# Shaping a nanobody against TusC

The site on TusC, a sulfurtransferase complex subunit from Pseudoalteromonas, posed a problem of mixed chemistry: acids, amides and lysines lay among hydrophobic isoleucines. A binder covering such a surface strips water from polar and nonpolar groups alike, and must offer each a suitable partner.

Target sequence: MKNILVIQTYSPFDGVKCREALDTALIFAAIDQNVSILFKDDAVFCLHPEQNPALANLKDYFKTLKMLELYDIENIYACKQSLQSRGINISNLHLDCIIVDNAQIKKILLTQDHLVNM

Starting nanobody: EVQLVESGGRLVRTGGSLRLSCAASGLTGRIIRDSWFRQAPGKEREVVADIVVREDIIWHADFVKGRFTISRDNAKNTVYLQMNSLKPEDTAVYYCARTARESGRRTTHWGQGTQVTVSS

Co-folded model of the target and the binder:
Amino acid sequence: MKNILVIQTYSPFDGVKCREALDTALIFAAIDQNVSILFKDDAVFCLHPEQNPALANLKDYFKTLKMLELYDIENIYACKQSLQSRGINISNLHLDCIIVDNAQIKKILLTQDHLVNM
Amino acid sequence: EVQLVESGGRLVRTGGSLRLSCAASGLTGRIIRDSWFRQAPGKEREVVADIVVREDIIWHADFVKGRFTISRDNAKNTVYLQMNSLKPEDTAVYYCARTARESGRRTTHWGQGTQVTVSS
């Protein structure tokens, strides 16, 4: 059993990449890996779909996002600096995320066996 | 059966301090995260603080930053919330929660809650 962190950095403008990161995390969880996901940089817009019309056309995306909360994902992290610099209000996130600063992200990276950049 | 029992909630004056405790028993599996939540009358439950156990990441919500501190005592299987500089808006029922991997699944267990009341 390995500790795996899926790091999502891509903008929701290509909804396929946002969806692929979620699917990847769920696949690793299904084979009994300890999977967490980090939303960083432009990917933090994926956590606030009501401000992103491109994600509104991806019904399955919203369902998949909610599956992270219901299924075997260990931790869902969101980068504090990425949220703040993009003006995203933490109270409006559609997912129960642990908000982490840069020092905490560094600690998270050091505890993982594998990093999967998406 | 899995049980989380909070204690320490009481009436306290503005500017006062309290320490909440959450005693855990009957739990099996690997602990992923310990948390404190609160729910004020007429409001939704909100996360106050988390400890992510494996990564040793401690997170506090901005509205309590610098005033509240979450900690764990592994030997006693107990989670604490030290609450300083209390304000009337901190009045709420405080719940502890533990997320663990049990039989290959992530499960969150909740306590019954403890009332904290901060008078003006």

All structures and effects described here were computed predictions, untested by experiment. Residues are numbered sequentially along each chain, not by an antibody scheme. Every mutation was made in the nanobody and compared with the parent, the best design up to that point.

## 1. R33F

In CDR1, R33 hydrogen-bonded to target N75. Replacing it with phenylalanine was expected to hurt severely, and the starting design remained the parent. The variant could not be placed reliably on TusC. The position probably needed polar bonding that a phenyl ring cannot supply.

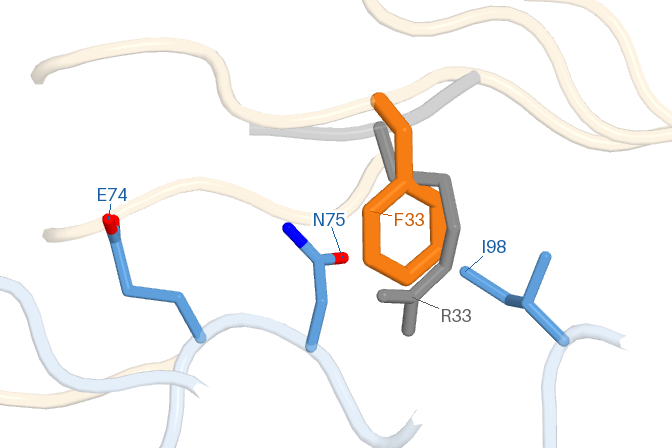
R33F laid onto the parent's pose, with the old side chain gray, the new one orange, and target E74, N75 and I98 blue. Each close-up shows one of several predicted models, with close polar atoms joined by dashes; the text follows the consensus of the predictions, so the two can differ.

## 2. R101S

R101 in CDR3 formed a salt bridge with target E74. Serine here was expected to reduce affinity and was not kept. No dependable binding geometry emerged, but a short, neutral side chain presumably could not replace arginine's reach toward an acidic surface.

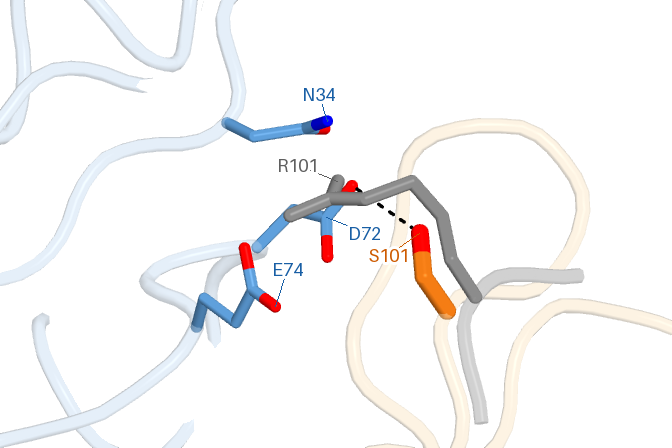
R101S with target N34, D72 and E74.

## 3. E55H

E55 in CDR2 rested against target I108 and T111 and hydrogen-bonded to T111 and Q112. Histidine was expected to hurt, so the parent stood. The variant's placement was uncertain. A rigid ring may have been unable to reproduce glutamate's mix of packing and polar contact.

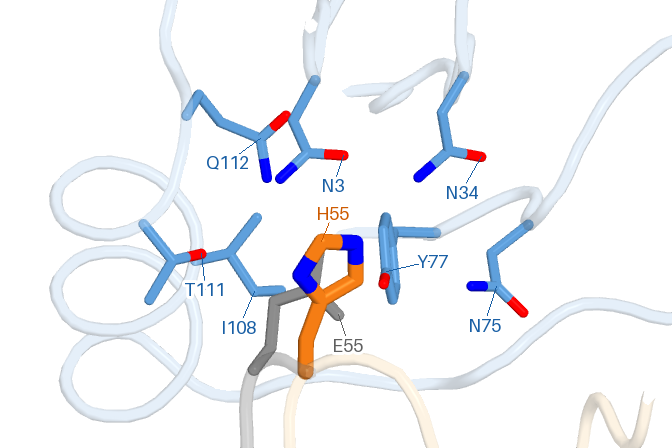
E55H among target residues including I108, T111 and Q112.

## 4. E55T

Threonine next replaced the same glutamate beside target I108, T111 and Q112. This mutation was expected to reduce affinity and was dropped. Its contacts could not be assigned with confidence. Threonine can form hydrogen bonds, but perhaps lacked the necessary length or charge.

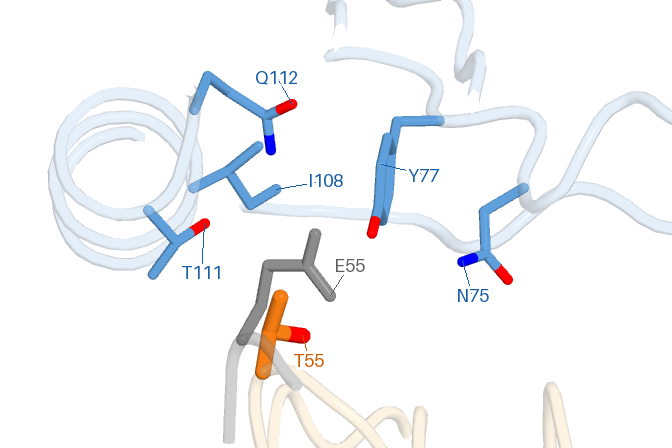
E55T near target Y77, I108, T111 and Q112.

## 5. R33A

Alanine removed most of the CDR1 arginine that bonded to target N75. The truncation was expected to hurt, though less than phenylalanine, and R33 stayed. No reliable complex was obtained. With both a small and a large nonpolar residue disfavored, the likely common cause was loss of arginine's charged, hydrogen-bonding tip.

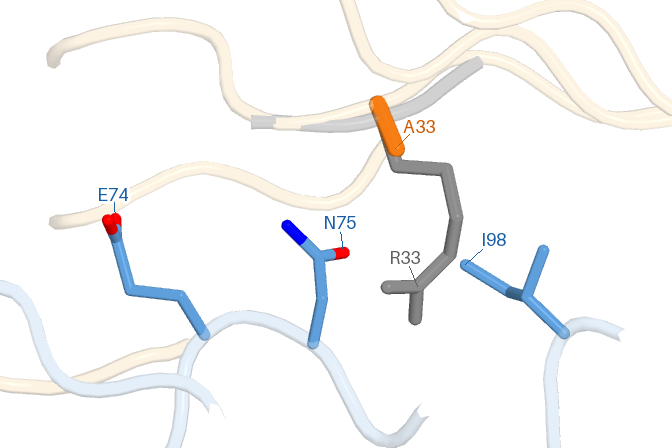
R33A laid onto the parent's pose, beside target E74, N75 and I98.

## 6. E55P

This design put proline in place of the glutamate contacting target I108, T111 and Q112. Affinity was expected to fall, leaving the parent unchanged, and the binding geometry was unresolved. Proline may have constrained the loop, but the histidine and threonine results suggested that losing glutamate was itself costly.

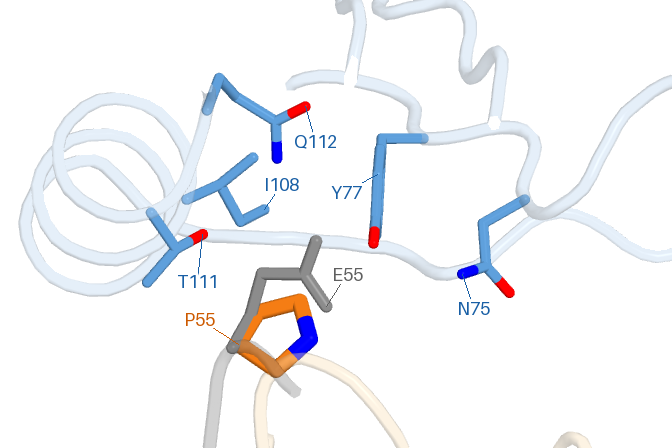
E55P with target N75, Y77, I108, T111 and Q112.

## 7. R54M

R54 in CDR2 lay against target N3, hydrogen-bonded to it, and formed a salt bridge with E74. Methionine was expected to hurt and was set aside. Without a trustworthy complex, the cause stayed open: this parent may have depended on the charge, or methionine may have suited the polar surroundings poorly.

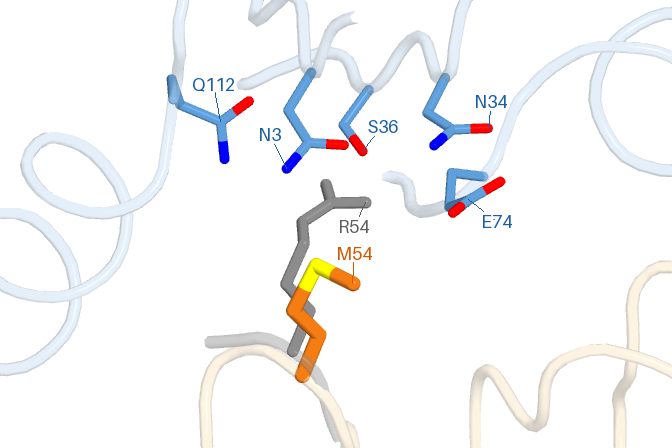
R54M near target N3, N34 and E74.

## 8. I57V

I57 in CDR2 nestled against Q104, K107 and I108 on a target helix. Shortening it to valine was expected to make little difference, and isoleucine was retained. V57 still met Q104 and I108 but no longer K107, suggesting that this last contact contributed little.

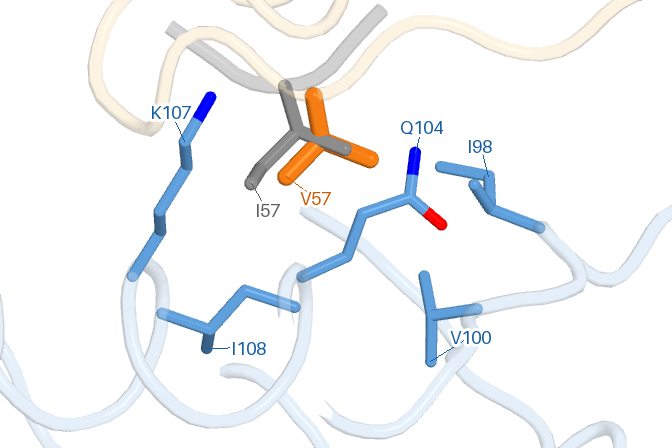
I57V beside target Q104, K107 and I108.

## 9. T99R

T99 in CDR3 had no persistent contact with TusC. Arginine was expected to enhance affinity, and this design became the parent. R99 only grazed target E74, while binder R33 exchanged its hydrogen bond to target N75 for a salt bridge with target D96. The benefit may have come from extra positive charge near acidic residues, from that rearrangement, or both.

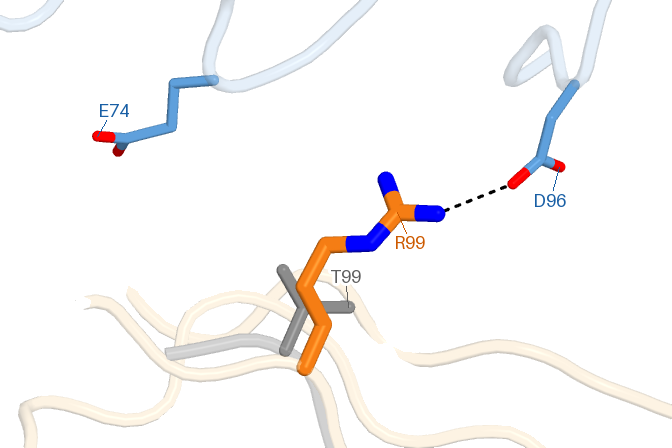
T99R with target E74 and D96.

## 10. D50A

D50 in CDR2 also lacked a steady partner on the target. Changing it to alanine was expected to help, and the mutation was carried forward alongside T99R.

A50 merely brushed target I98, but other binder residues shifted. R33 gained hydrogen bonds to target N75 and the E74 backbone, and W59 settled against target I98. Hydrogen bonds from E55 to target T111 and from R101 to target N34 disappeared. Removing a carboxylate plausibly eased the approach to an acidic surface, or freed the binder's arginines to engage it.

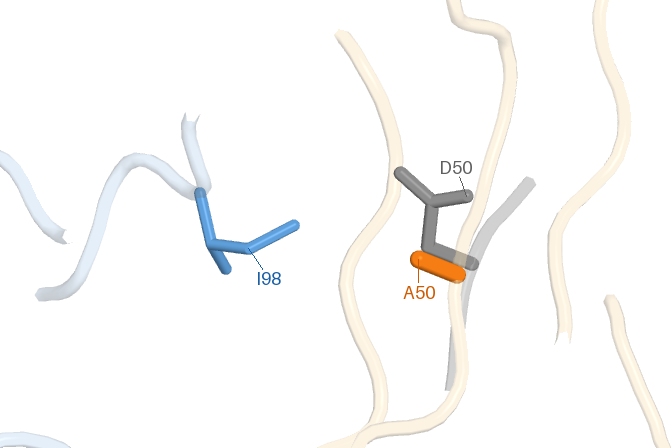
D50A beside target I98.

## 11. R106K

In the parent, R106 of CDR3 hydrogen-bonded to target N34, leaned on I73 and paired with the charge of E74, while its backbone bonded to that of target Y71. Lysine was expected to reduce affinity and was not adopted.

K106 lay against target D72 and I73 and bonded to the I73 backbone. Salt bridges were reshuffled: binder R33 and R101 gained target E69 and E74, respectively, while binder R54 and D62 lost target E74 and K80. Charge alone seemed insufficient, probably because lysine cannot match the spread of hydrogen bonds offered by a guanidinium group.

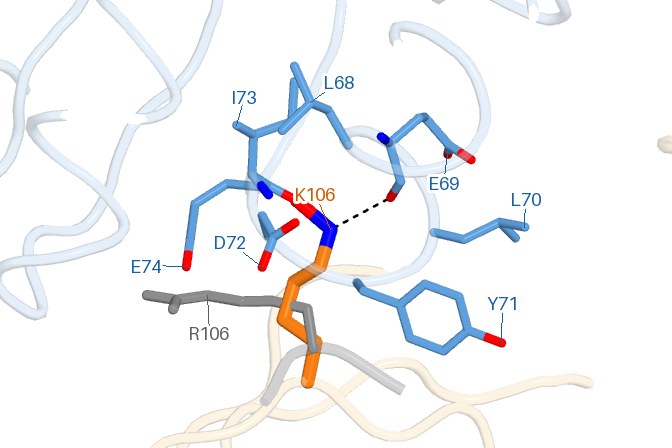
R106K along target residues L68 to E74.

## 12. R99W

In the parent carrying D50A, binder R99 hydrogen-bonded to the target backbone at E69, L70, I73 and E74. Tryptophan in its place was expected to hurt, so arginine remained. W99 found no lasting contact, binder R101 moved from target D32 to E74, and binder D62 lost target K80. Arginine likely suited the backbone carbonyls here because it can donate hydrogen bonds in several directions, which an indole cannot.

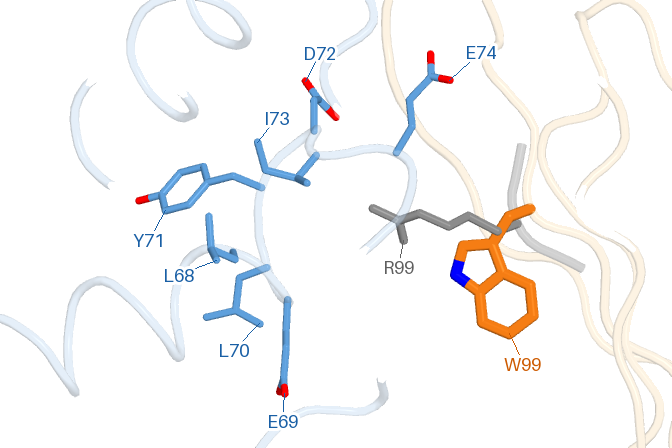
R99W with target residues including E69, L70, I73 and E74.

## 13. R99T

Restoring threonine removed the same backbone-binding arginine while leaving A50 in place. The reversion was expected to reduce affinity and was discarded. T99 made no stable contact, and new bonds from binder R101 and R106 apparently did not compensate. Together with the tryptophan result, this suggested a need for arginine's reach and polar tip, beyond mere bulk.

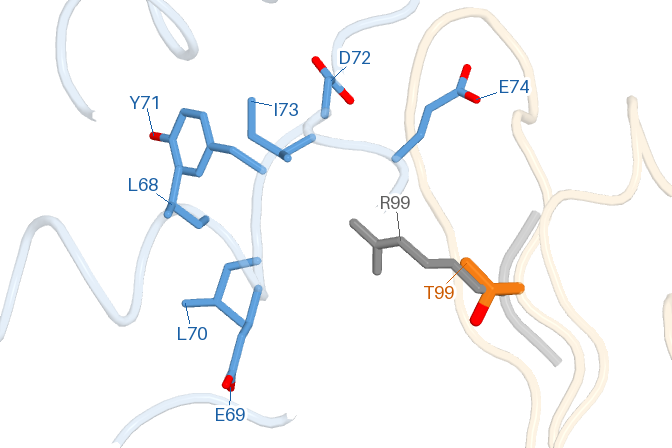
R99T beside the target stretch from L68 to E74.

## 14. W59V

W59 in CDR2 covered target I98 and I99 and hydrogen-bonded to the I99 backbone. Valine was expected to enhance affinity, making this design the new parent.

V59 kept only the contact with I98. Elsewhere, binder I57 gained packing against target K107, as did binder R106 against target E74, and framework K65 no longer sat near the like-charged target K80. A smaller hydrophobic residue may have let the nanobody seat more comfortably, since its own contacts did not explain the gain.

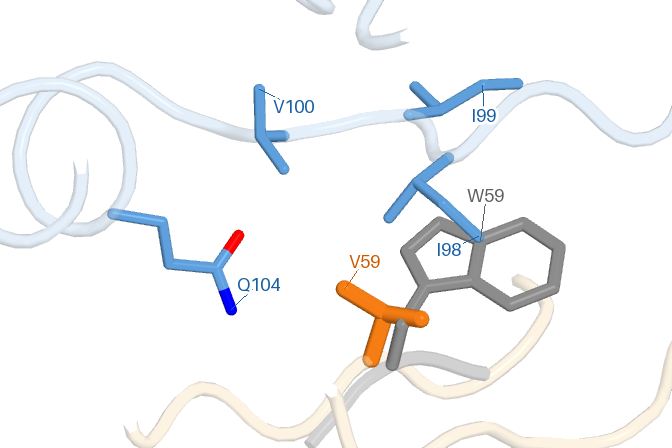
W59V near target I98, I99, V100 and Q104.

## 15. A100V

A100 in CDR3 did not consistently touch TusC. Valine was expected to leave affinity about the same, and the parent was kept. The larger side chain found no steady partner either, which probably explained the indifference.

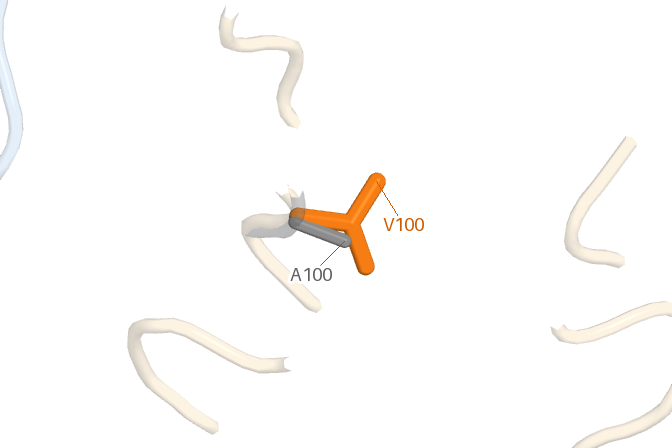
A100V, with no target residue close enough to be drawn.

## 16. R54S

Binder R54 still rested on target N3 and formed a salt bridge with E74. Serine was expected to be roughly neutral, and the parent stood. S54 made only glancing contact with target N75, while binder E55 traded packing for a hydrogen bond at target T111.

The salt bridge thus appeared dispensable here, perhaps because binder R99 and R106 now also engaged E74. Since R54M had been made in a different parent, the effects of side chain and background could not be separated.

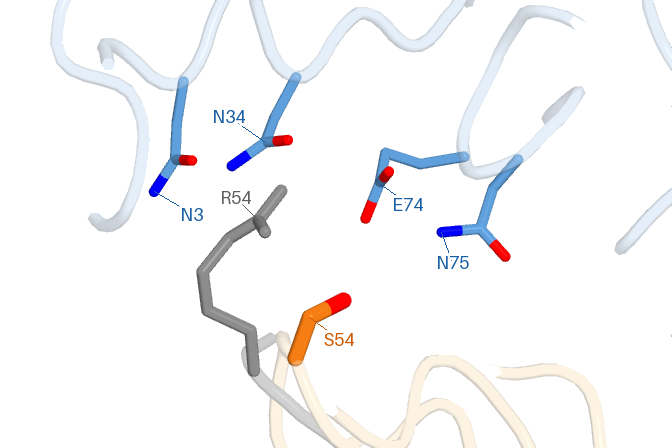
R54S with target N3, N34, E74 and N75.

## The final design and what the target favored

The best design was D50A+W59V+T99R, which was expected to enhance affinity greatly over the start and had a confidently predicted interface.

Final sequence: EVQLVESGGRLVRTGGSLRLSCAASGLTGRIIRDSWFRQAPGKEREVVAAIVVREDIIVHADFVKGRFTISRDNAKNTVYLQMNSLKPEDTAVYYCARRARESGRRTTHWGQGTQVTVSS

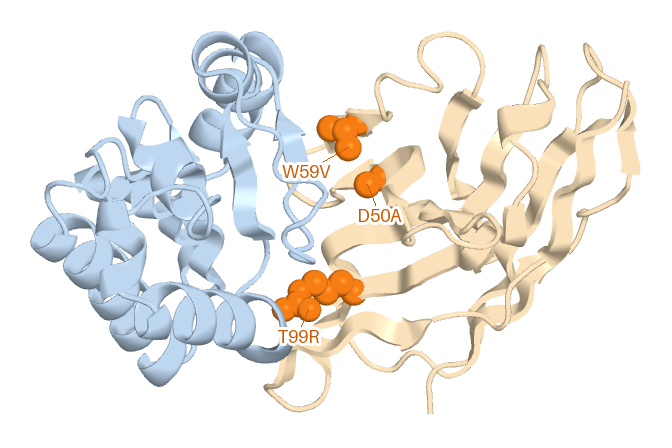
The final complex, with TusC pale blue, the nanobody pale orange, and the side chains of D50A+W59V+T99R as orange spheres.

The predictions favored arginines facing the target's acids and backbone carbonyls. Binder R99 engaged the backbone between target E69 and E74, R106 reached target N34 and E74, and R33 linked target E74, N75 and D96. R101, which ended beside target D32, was preferred to serine. Binder R30 and I32 also contacted target E74 but were never varied.

In CDR2, the predictions favored glutamate at 55 against target I108 and T111, isoleucine or valine at 57 against the same helix, and compact nonpolar residues near target I98: alanine at 50 and valine at 59. Serine at binder position 54 and valine at 100 were each tolerated in the final background.

The models argued against nonpolar residues at binder position 33, aspartate at 50, tryptophan at 59 or 99 and, at least in the starting design, methionine at 54. Even lysine at 106 was disfavored, suggesting that this surface rewarded arginine's hydrogen-bonding geometry as well as its charge.